Substitutions in a minibinder against a bacterial NIPSNAP domain-containing protein

The target was a bacterial NIPSNAP domain-containing protein, or possibly one domain of it. Its binding site consisted mainly of a helical surface, bordered by strand and loop residues.

Target sequence: MIVDIRTYKFQPGKMQAWLKLYEDLAWPLQQKHLGECLGFYTTIEGALHQVVHIWRYESQADRETRRNALAQEPNWAKFLAETAKLDGFLSMENKLAKETPFFSAK

Starting binder, 69 residues: SARAKRKKRVRQFFRLLQAVKKEAPEFTFAQIAKAIVISVDISPEDTAATVRALSGGLTLPEHLRSVGL

Here is the predicted structure of the unmutated complex.
């Protein structure tokens, strides 16, 4: 069991436009193909204009298989193209992690 | 194997860049790669090589051959 913790930082005024785009094009496809979304958040204090979303997979092989299936969706390429046109990111990162022995997010 | 896994990732990335290019033809492959690299599992070296190959008009088989895959 692994988690993919993704943090995106946006230019001022770009985050809400990206969230709309994501809801319309990306979210349905990710629900179809990816693992379990453990959370999807925007920051409200501290480092603003950020999105944090967390996905759980059975393994790195499971993650790769599911992400490859997602990548074959025509609307995923459309989402990525629209994301590039928006040009709203300041930075993007992810961390692959394991839950500690004492915690499970369910 | 590590080589087979790398080949699969390079093939997938090559095809994804082509698909995004169709949706955003005003962007170069370099611009597209920069925007989407977080969404793929590929090394910086293979990213740069794939962008160069597509920008130079190579087919997928030609690109794979050029990087020893």
């Amino acid at each position: 069991m692994i988690v993919d913790i993704r943090t995106y930082k946006f230019q001022p005024g770009k985050m809400q436009a990206w969230l709309k785009l994501y809801e319309d094009l990306a979210w349905p496809l990710q629900q179809k193909h990816l693992g379990e979304c453990l959370g999807f958040y925007t920051t409200i204090e501290g480092a603003l204009h950020q999105v944090v979303h967390i996905w759980r997979y059975e393994s790195q092989a499971d993650r790769e298989t599911r992400r490859n299936a997602l990548a074959q969706e025509p609307n995923w390429a459309k989402f990525l193209a629209e994301t590039a046109k928006l040009d709203g990111f300041l930075s993007m990162e992810n961390k692959l992690a394991k839950e500690t022995p004492f915690f499970s997010a369910k | 194997s590590a080589r087979a896994k790398r080949k699969k990732r390079v093939r997938q990335f090559f095809r994804l860049l082509q698909a995004v290019k169709k949706e955003a033809p005003e962007f170069t492959f370099a611009q597209i790669a920069k925007a989407i690299v977080i969404s793929v599992d590929i090394s910086p070296e293979d990213t740069a090589a794939t962008v160069r190959a597509l920008s130079g008009g190579l087919t997928l088989p030609e690109h794979l051959r050029s990087v020893g895959l």

All structures and outcomes were computed, and none was confirmed by experiment.

In the starting model, Leu16 and Val20 of the binder's first helix and Ile36 of its second gathered around target Leu80, while binder Ile38 reached the target's strands. Binder Arg9 formed a salt bridge with target Glu64, and binder Asp41 paired with target Arg63 and Arg67. Each candidate carried substitutions in the binder and was made from, and compared with, the best design so far, called the reference.

(1) Swapped into the reference, glutamine 12 to alanine and isoleucine 38 to asparagine were predicted to impair binding severely. Gln12 had only grazed target Asn68 and Ala71, whereas Ile38 had packed against target Tyr8, Met92 and Glu93 and made a backbone hydrogen bond to target Arg6. The candidate could not be placed reliably. A polar amide probably suited this largely nonpolar patch poorly, although the two substitutions were not separated.

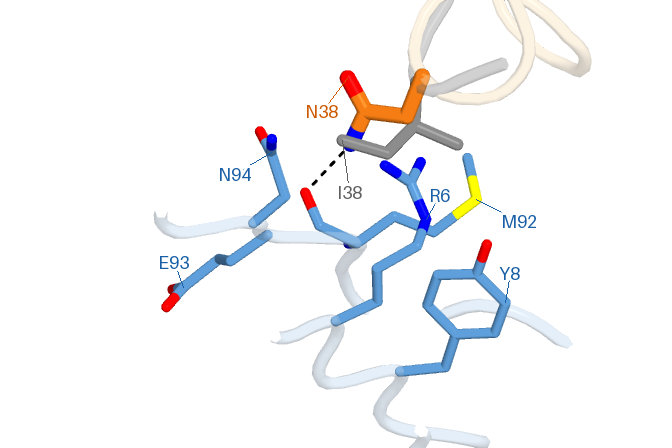
Isoleucine 38 to asparagine near target Arg6, Tyr8 and Met92, with the old side chain in gray, the new one in orange and target residues in blue. Throughout, dashed lines are the polar contacts of just the one model drawn; a bond that most other predictions lack is treated as absent in the text.

(2) In comparison to the reference, the binder carrying isoleucine 38 to lysine and valine 40 to tyrosine showed a large loss of predicted affinity. No dependable binding arrangement emerged. Lysine may have brought an unfavorable charge against target Tyr8 and Met92, close to the positive Arg6. Alternatively, tyrosine may have been too bulky for the binder loop where Val40 had brushed target Arg67.

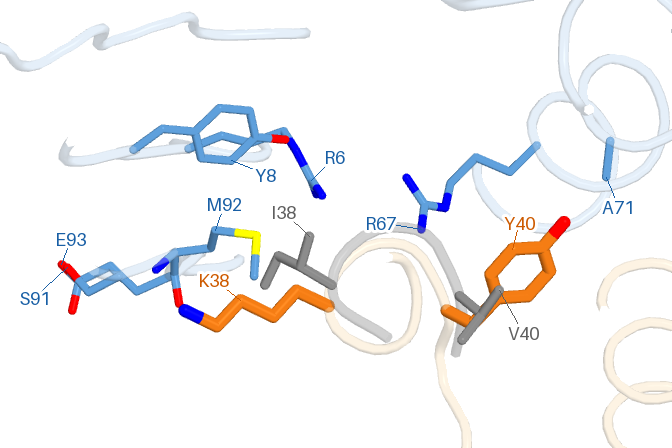
Isoleucine 38 to lysine and valine 40 to tyrosine, overlaid on the reference pose, with target Arg6, Tyr8, Arg67 and Met92.

(3) Carrying glutamate 26 to methionine, the binder formed a modelled interaction far weaker than that of the reference. Glu26, in a binder loop, had made only slight contact with target Lys85, yet the candidate's position on the target became uncertain. So small a contact did not explain the loss, though removing a negative charge near that lysine may have contributed.

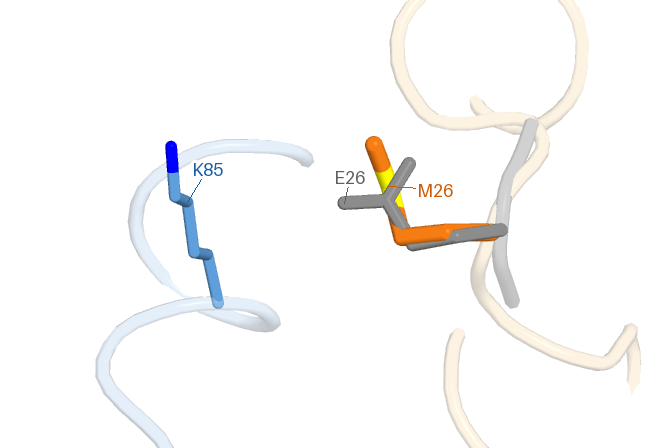
Glutamate 26 to methionine beside target Lys85.

(4) Within the binder, valine 20 to proline and glutamate 26 to valine sharply decreased predicted affinity. Val20 had rested on target Ala77, Leu80 and Ala81, and the candidate gave no trustworthy complex. Proline lacks the backbone amide hydrogen that a helix relies on and may have distorted the first helix. However, replacing Glu26 alone had already been costly, so proline could not be singled out.

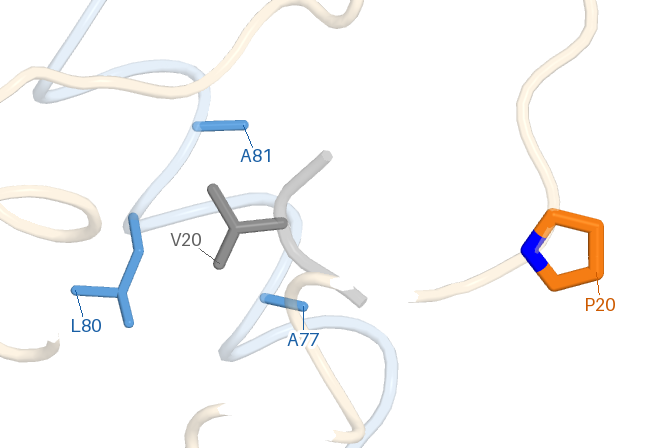
Valine 20 to proline, overlaid on the reference pose, with target Ala77, Leu80 and Ala81.

(5) Introduced into the reference, alanine 24 to phenylalanine and serine 39 to aspartate greatly impaired computed binding. Ala24 had lain at the edge of target Ala81 and Lys85, and Ser39 had made a backbone hydrogen bond to target Arg67. The new contacts could not be assigned with confidence. Crowding by the ring and the cost of burying a carboxylate were both plausible causes.

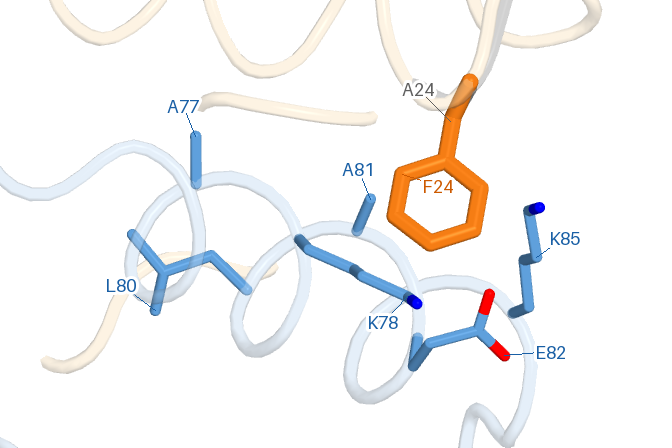
Alanine 24 to phenylalanine, overlaid on the reference pose, with target Ala81, Glu82 and Lys85.

(6) Relative to the reference, the binder with lysine 8 to tyrosine and alanine 24 to valine showed essentially no change in predicted affinity. Both original residues had been marginal to the interface. Tyr8 now lay against target Glu64 and Asn68 and hydrogen-bonded to the latter, while Val24 packed against target Ala81 and Lys85. The added contacts brought no net benefit, and the starting design remained the reference.

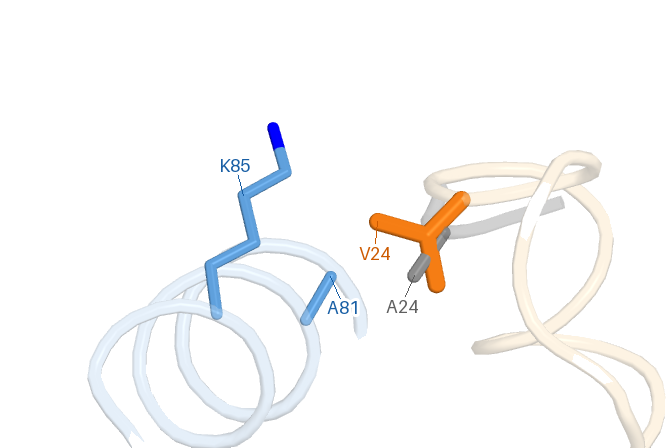
Alanine 24 to valine beside target Ala81 and Lys85.

(7) With glutamate 23 to aspartate and isoleucine 38 to valine, the binder was expected to interact far more weakly than the reference. Glu23 had leaned on target Lys78 and made a backbone hydrogen bond to target Lys85. Each substitution kept the side chain's chemistry and removed one carbon, yet no reliable placement remained. Lost reach, toward target Lys78 or toward target Tyr8 and Met92, may have been responsible.

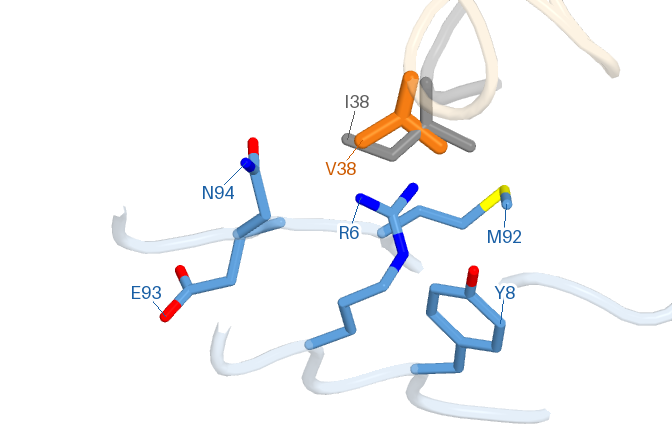
Isoleucine 38 to valine near target Arg6, Tyr8, Met92 and Glu93.

(8) Within the binder, phenylalanine 27 to leucine greatly increased predicted affinity. This loop position packed against target Ala84 and Lys85 both before and after, so its partners did not explain the gain. Leucine may have fitted the alanine methyl group and the lysine's hydrocarbon stem better than a rigid ring did. This candidate became the reference.

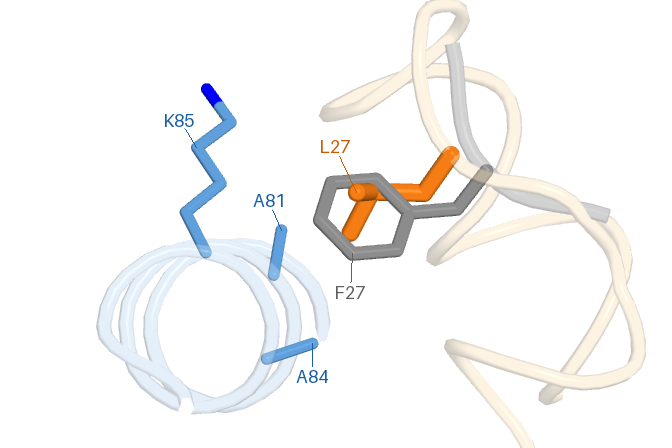
Phenylalanine 27 to leucine beside target Ala81, Ala84 and Lys85.

(9) Swapped into the new reference, isoleucine 36 to leucine and isoleucine 38 to tryptophan impaired modelled binding. Leu36 preserved the contact with target Leu80. Trp38 kept the backbone hydrogen bond to target Arg6 and the packing on target Met92, but no longer packed against target Tyr8 or Glu93. The large indole may have fitted less well, though an effect of Leu36 could not be excluded.

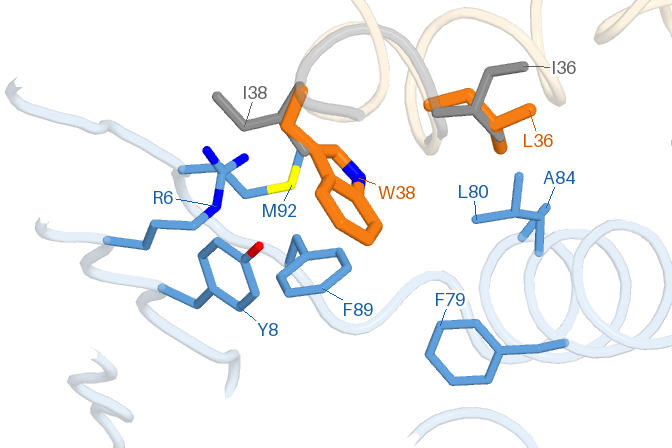
Isoleucine 38 to tryptophan and isoleucine 36 to leucine, with target Arg6, Tyr8, Leu80 and Met92.

(10) Compared with the reference, the binder carrying lysine 8 to histidine and leucine 27 to methionine lost predicted affinity. His8 gained a hydrogen bond to target Asn68, and Met27 stayed against target Ala84 and Lys85. Elsewhere, binder Glu23 gained a backbone hydrogen bond to target Lys85, while binder Gln12 stopped packing on target Asn68. These mixed changes pointed to no clear cause.

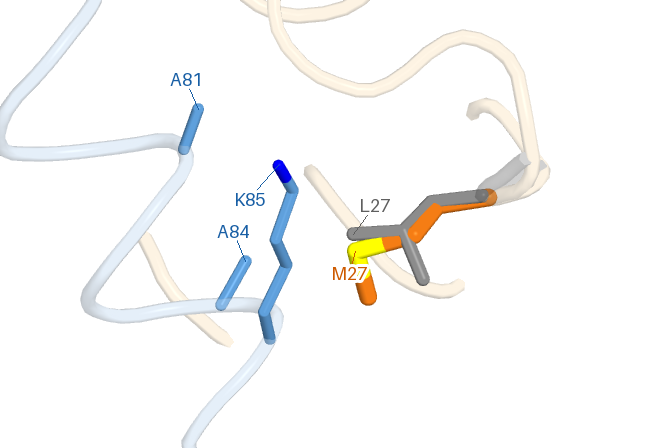
Leucine 27 to methionine beside target Ala81, Ala84 and Lys85.

(11) Carrying leucine 27 to valine and isoleucine 38 to tryptophan, the binder formed a weaker computed interaction than the reference. The shorter Val27 scarcely reached target Ala84 and Lys85, and binder Gln12 again lost its packing on target Asn68. Trp38 kept its backbone hydrogen bond and this time spread across target Tyr8, Trp76, Phe79, Phe89 and Met92. Both tryptophan candidates thus fell short, whether the ring's contacts were sparse or extensive, although neither tested it alone.

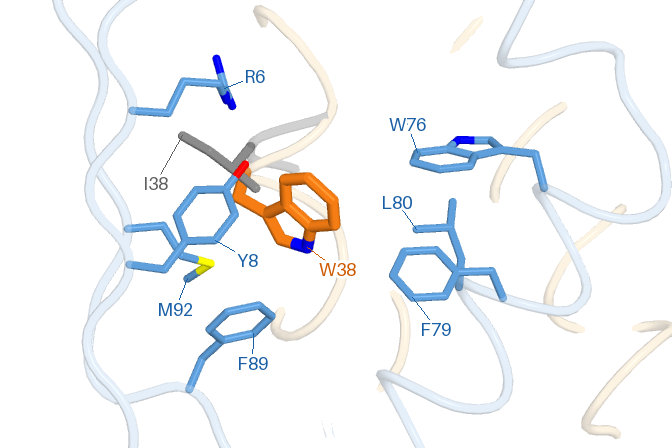
Isoleucine 38 to tryptophan among target Tyr8, Trp76, Phe79, Phe89 and Met92.

(12) In the binder's first helix, alanine 19 to phenylalanine decreased predicted affinity. Ala19 had just reached target Ala77, whereas the ring covered target Gln72, Glu73, Pro74 and Ala77. Meanwhile, binder Gln12 lost its packing on target Asn68, and binder Asp41 its salt bridge with target Arg67. Accommodating the ring probably shifted the binder at the expense of these contacts.

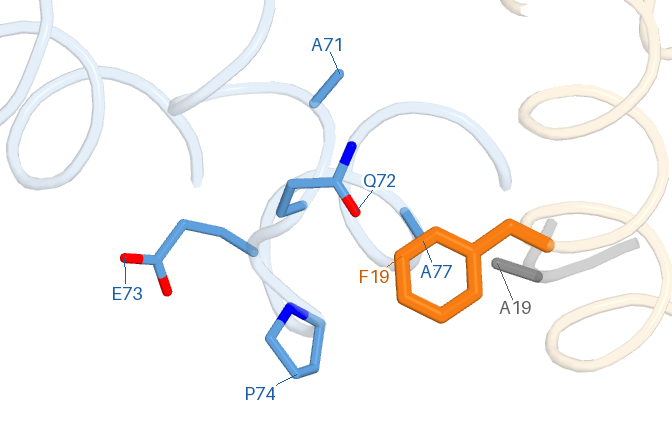
Alanine 19 to phenylalanine near target Gln72, Glu73, Pro74 and Ala77.

(13) Placed in the reference, lysine 5 to arginine and glutamine 12 to valine boosted predicted binding. Position 5 remained at the fringe of target Glu64. Val12 gave up glutamine's hydrogen bond and packing with target Asn68, only skimming that residue and Ala71. Further along the helix, binder Glu23 gained packing on target Ala81 and a backbone hydrogen bond to target Lys85, suggesting that the helix had settled differently. Both substitutions were carried forward.

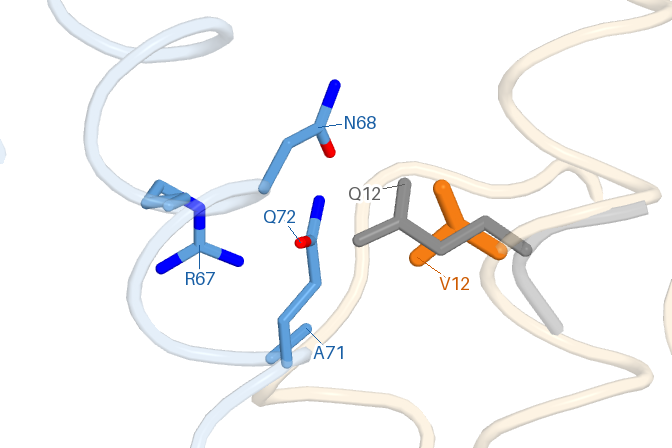
Glutamine 12 to valine near target Arg67, Asn68 and Ala71.

(14) In comparison to that reference, the binder carrying arginine 9 to glutamine and isoleucine 36 to alanine showed a gain in predicted affinity. Gln9 exchanged arginine's salt bridge with target Glu64 for packing on that residue and a hydrogen bond to target Asn68. Binder Arg5 and Lys8 took over the pairing with target Glu64. Ala36 largely withdrew from target Leu80, binder Glu23 lost its newly gained contacts, and binder Ala24 stopped packing on target Lys85. The rearranged polar network may have outweighed these losses, but neither substitution was isolated. Both entered the reference.

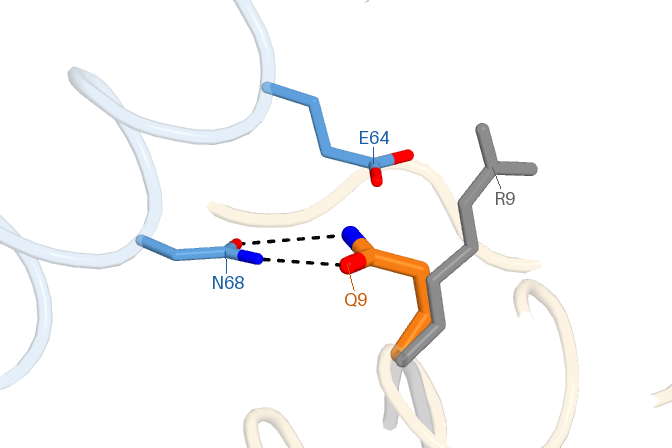
Arginine 9 to glutamine beside target Glu64 and Asn68.

(15) With valine 20 to methionine and aspartate 41 to serine, the binder's modelled interaction roughly matched that of the reference. Met20 met the same target residues as valine, namely Ala77, Leu80 and Ala81, while binder Leu16 shifted its packing from target Ala71 to Ala77. Ser41 replaced the salt bridges to target Arg63 and Arg67 with a hydrogen bond to Arg63. Either both changes were tolerated or their effects cancelled, and neither was kept.

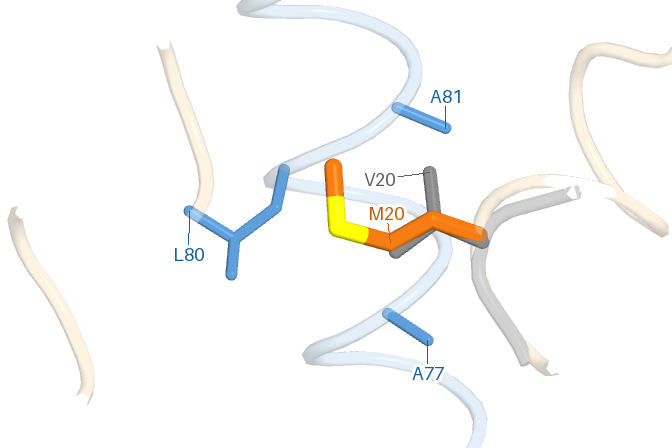
Valine 20 to methionine beside target Ala77, Leu80 and Ala81.

(16) Within the binder, alanine 19 to methionine did not appreciably alter predicted affinity. Met19 turned a glancing contact with target Ala77 into packing, without the losses elsewhere seen with phenylalanine. A flexible chain was apparently easier to accommodate than a ring, but offered no advantage over alanine and was not retained.

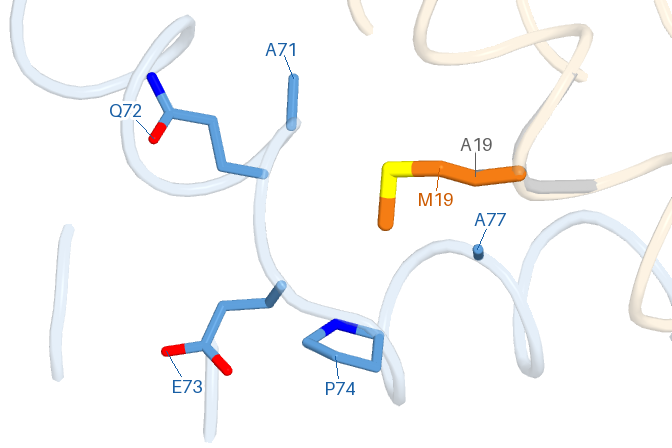
Alanine 19 to methionine near target Gln72, Pro74 and Ala77.

(17) Swapped into the reference, glutamine 9 back to arginine and leucine 27 to lysine left computed binding about the same. Arg9 reclaimed the salt bridge with target Glu64 as binder Arg5 and Lys8 lost theirs, suggesting competition for one carboxylate. Lys27 no longer packed on target Ala84 but still lay against target Lys85, perhaps through its hydrocarbon stem. The reference was unchanged.

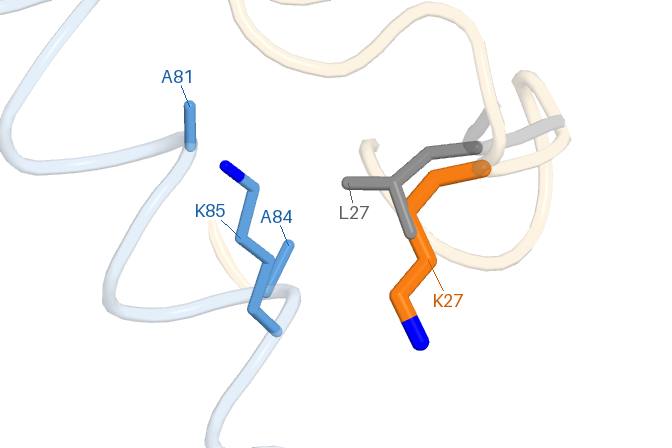
Leucine 27 to lysine beside target Ala81, Ala84 and Lys85.

(18) Against the reference, the binder carrying lysine 8 to arginine and serine 55 to aspartate showed no appreciable change in expected affinity. Arg8 maintained the salt bridge with target Glu64, consistent with either positive side chain serving there, although binder Arg5 lost its packing on that residue. Position 55, in the binder's third helix, made no persistent target contact in either form. Neither substitution was kept.

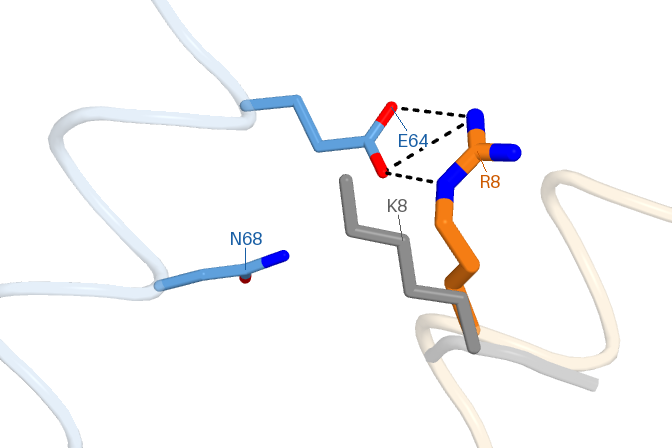
Lysine 8 to arginine beside target Glu64 and Asn68.

The best design overall was candidate 14, which had a confidently modelled interface and was predicted to bind far better than the start. It combined lysine 5 to arginine, arginine 9 to glutamine, glutamine 12 to valine, phenylalanine 27 to leucine and isoleucine 36 to alanine.

Final binder sequence: SARARRKKQVRVFFRLLQAVKKEAPELTFAQIAKAAVISVDISPEDTAATVRALSGGLTLPEHLRSVGL

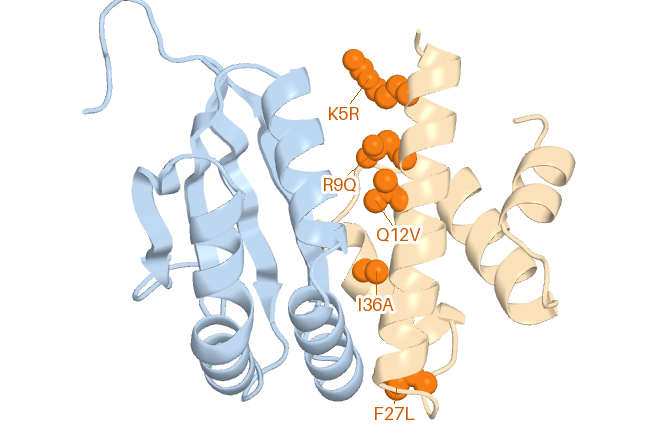
The whole final complex, with the target in pale blue, the binder in pale orange and the side chains that differ from the start as orange spheres.

Taken together, the predictions favored a nonpolar center flanked by complementary charges. Binder Leu16 and Val20 covered the surface around target Leu80. Against target Ala84 and Lys85, leucine at binder position 27 gave the only gain traceable to a single substitution, though lysine was tolerated in one pairing. Binder Ile38 packed against target Tyr8, Leu80, Phe89 and Met92, with backbone hydrogen bonds to target Arg6 and Arg67, and binder Ser39 engaged target Arg67 and Trp76.

Around this center, the favored design offered positive side chains at positions 5 and 8 to target Glu64, and an amide at position 9 to target Asn68. Binder Glu26 paired with target Lys85, binder Lys34 with target Asp87, and binder Asp41, which was possibly replaceable, with target Arg63 and Arg67. The smaller valine and alanine sufficed at binder positions 12 and 36.

The predictions argued against removing the binder's acid at position 26 and against phenylalanine at 19 or 27. Every candidate that replaced Ile38 also fared worse, as did the one with proline in the first helix, although each carried a second substitution. Extra contacts at binder positions 8, 19 and 24 were not in themselves enough to improve predicted binding.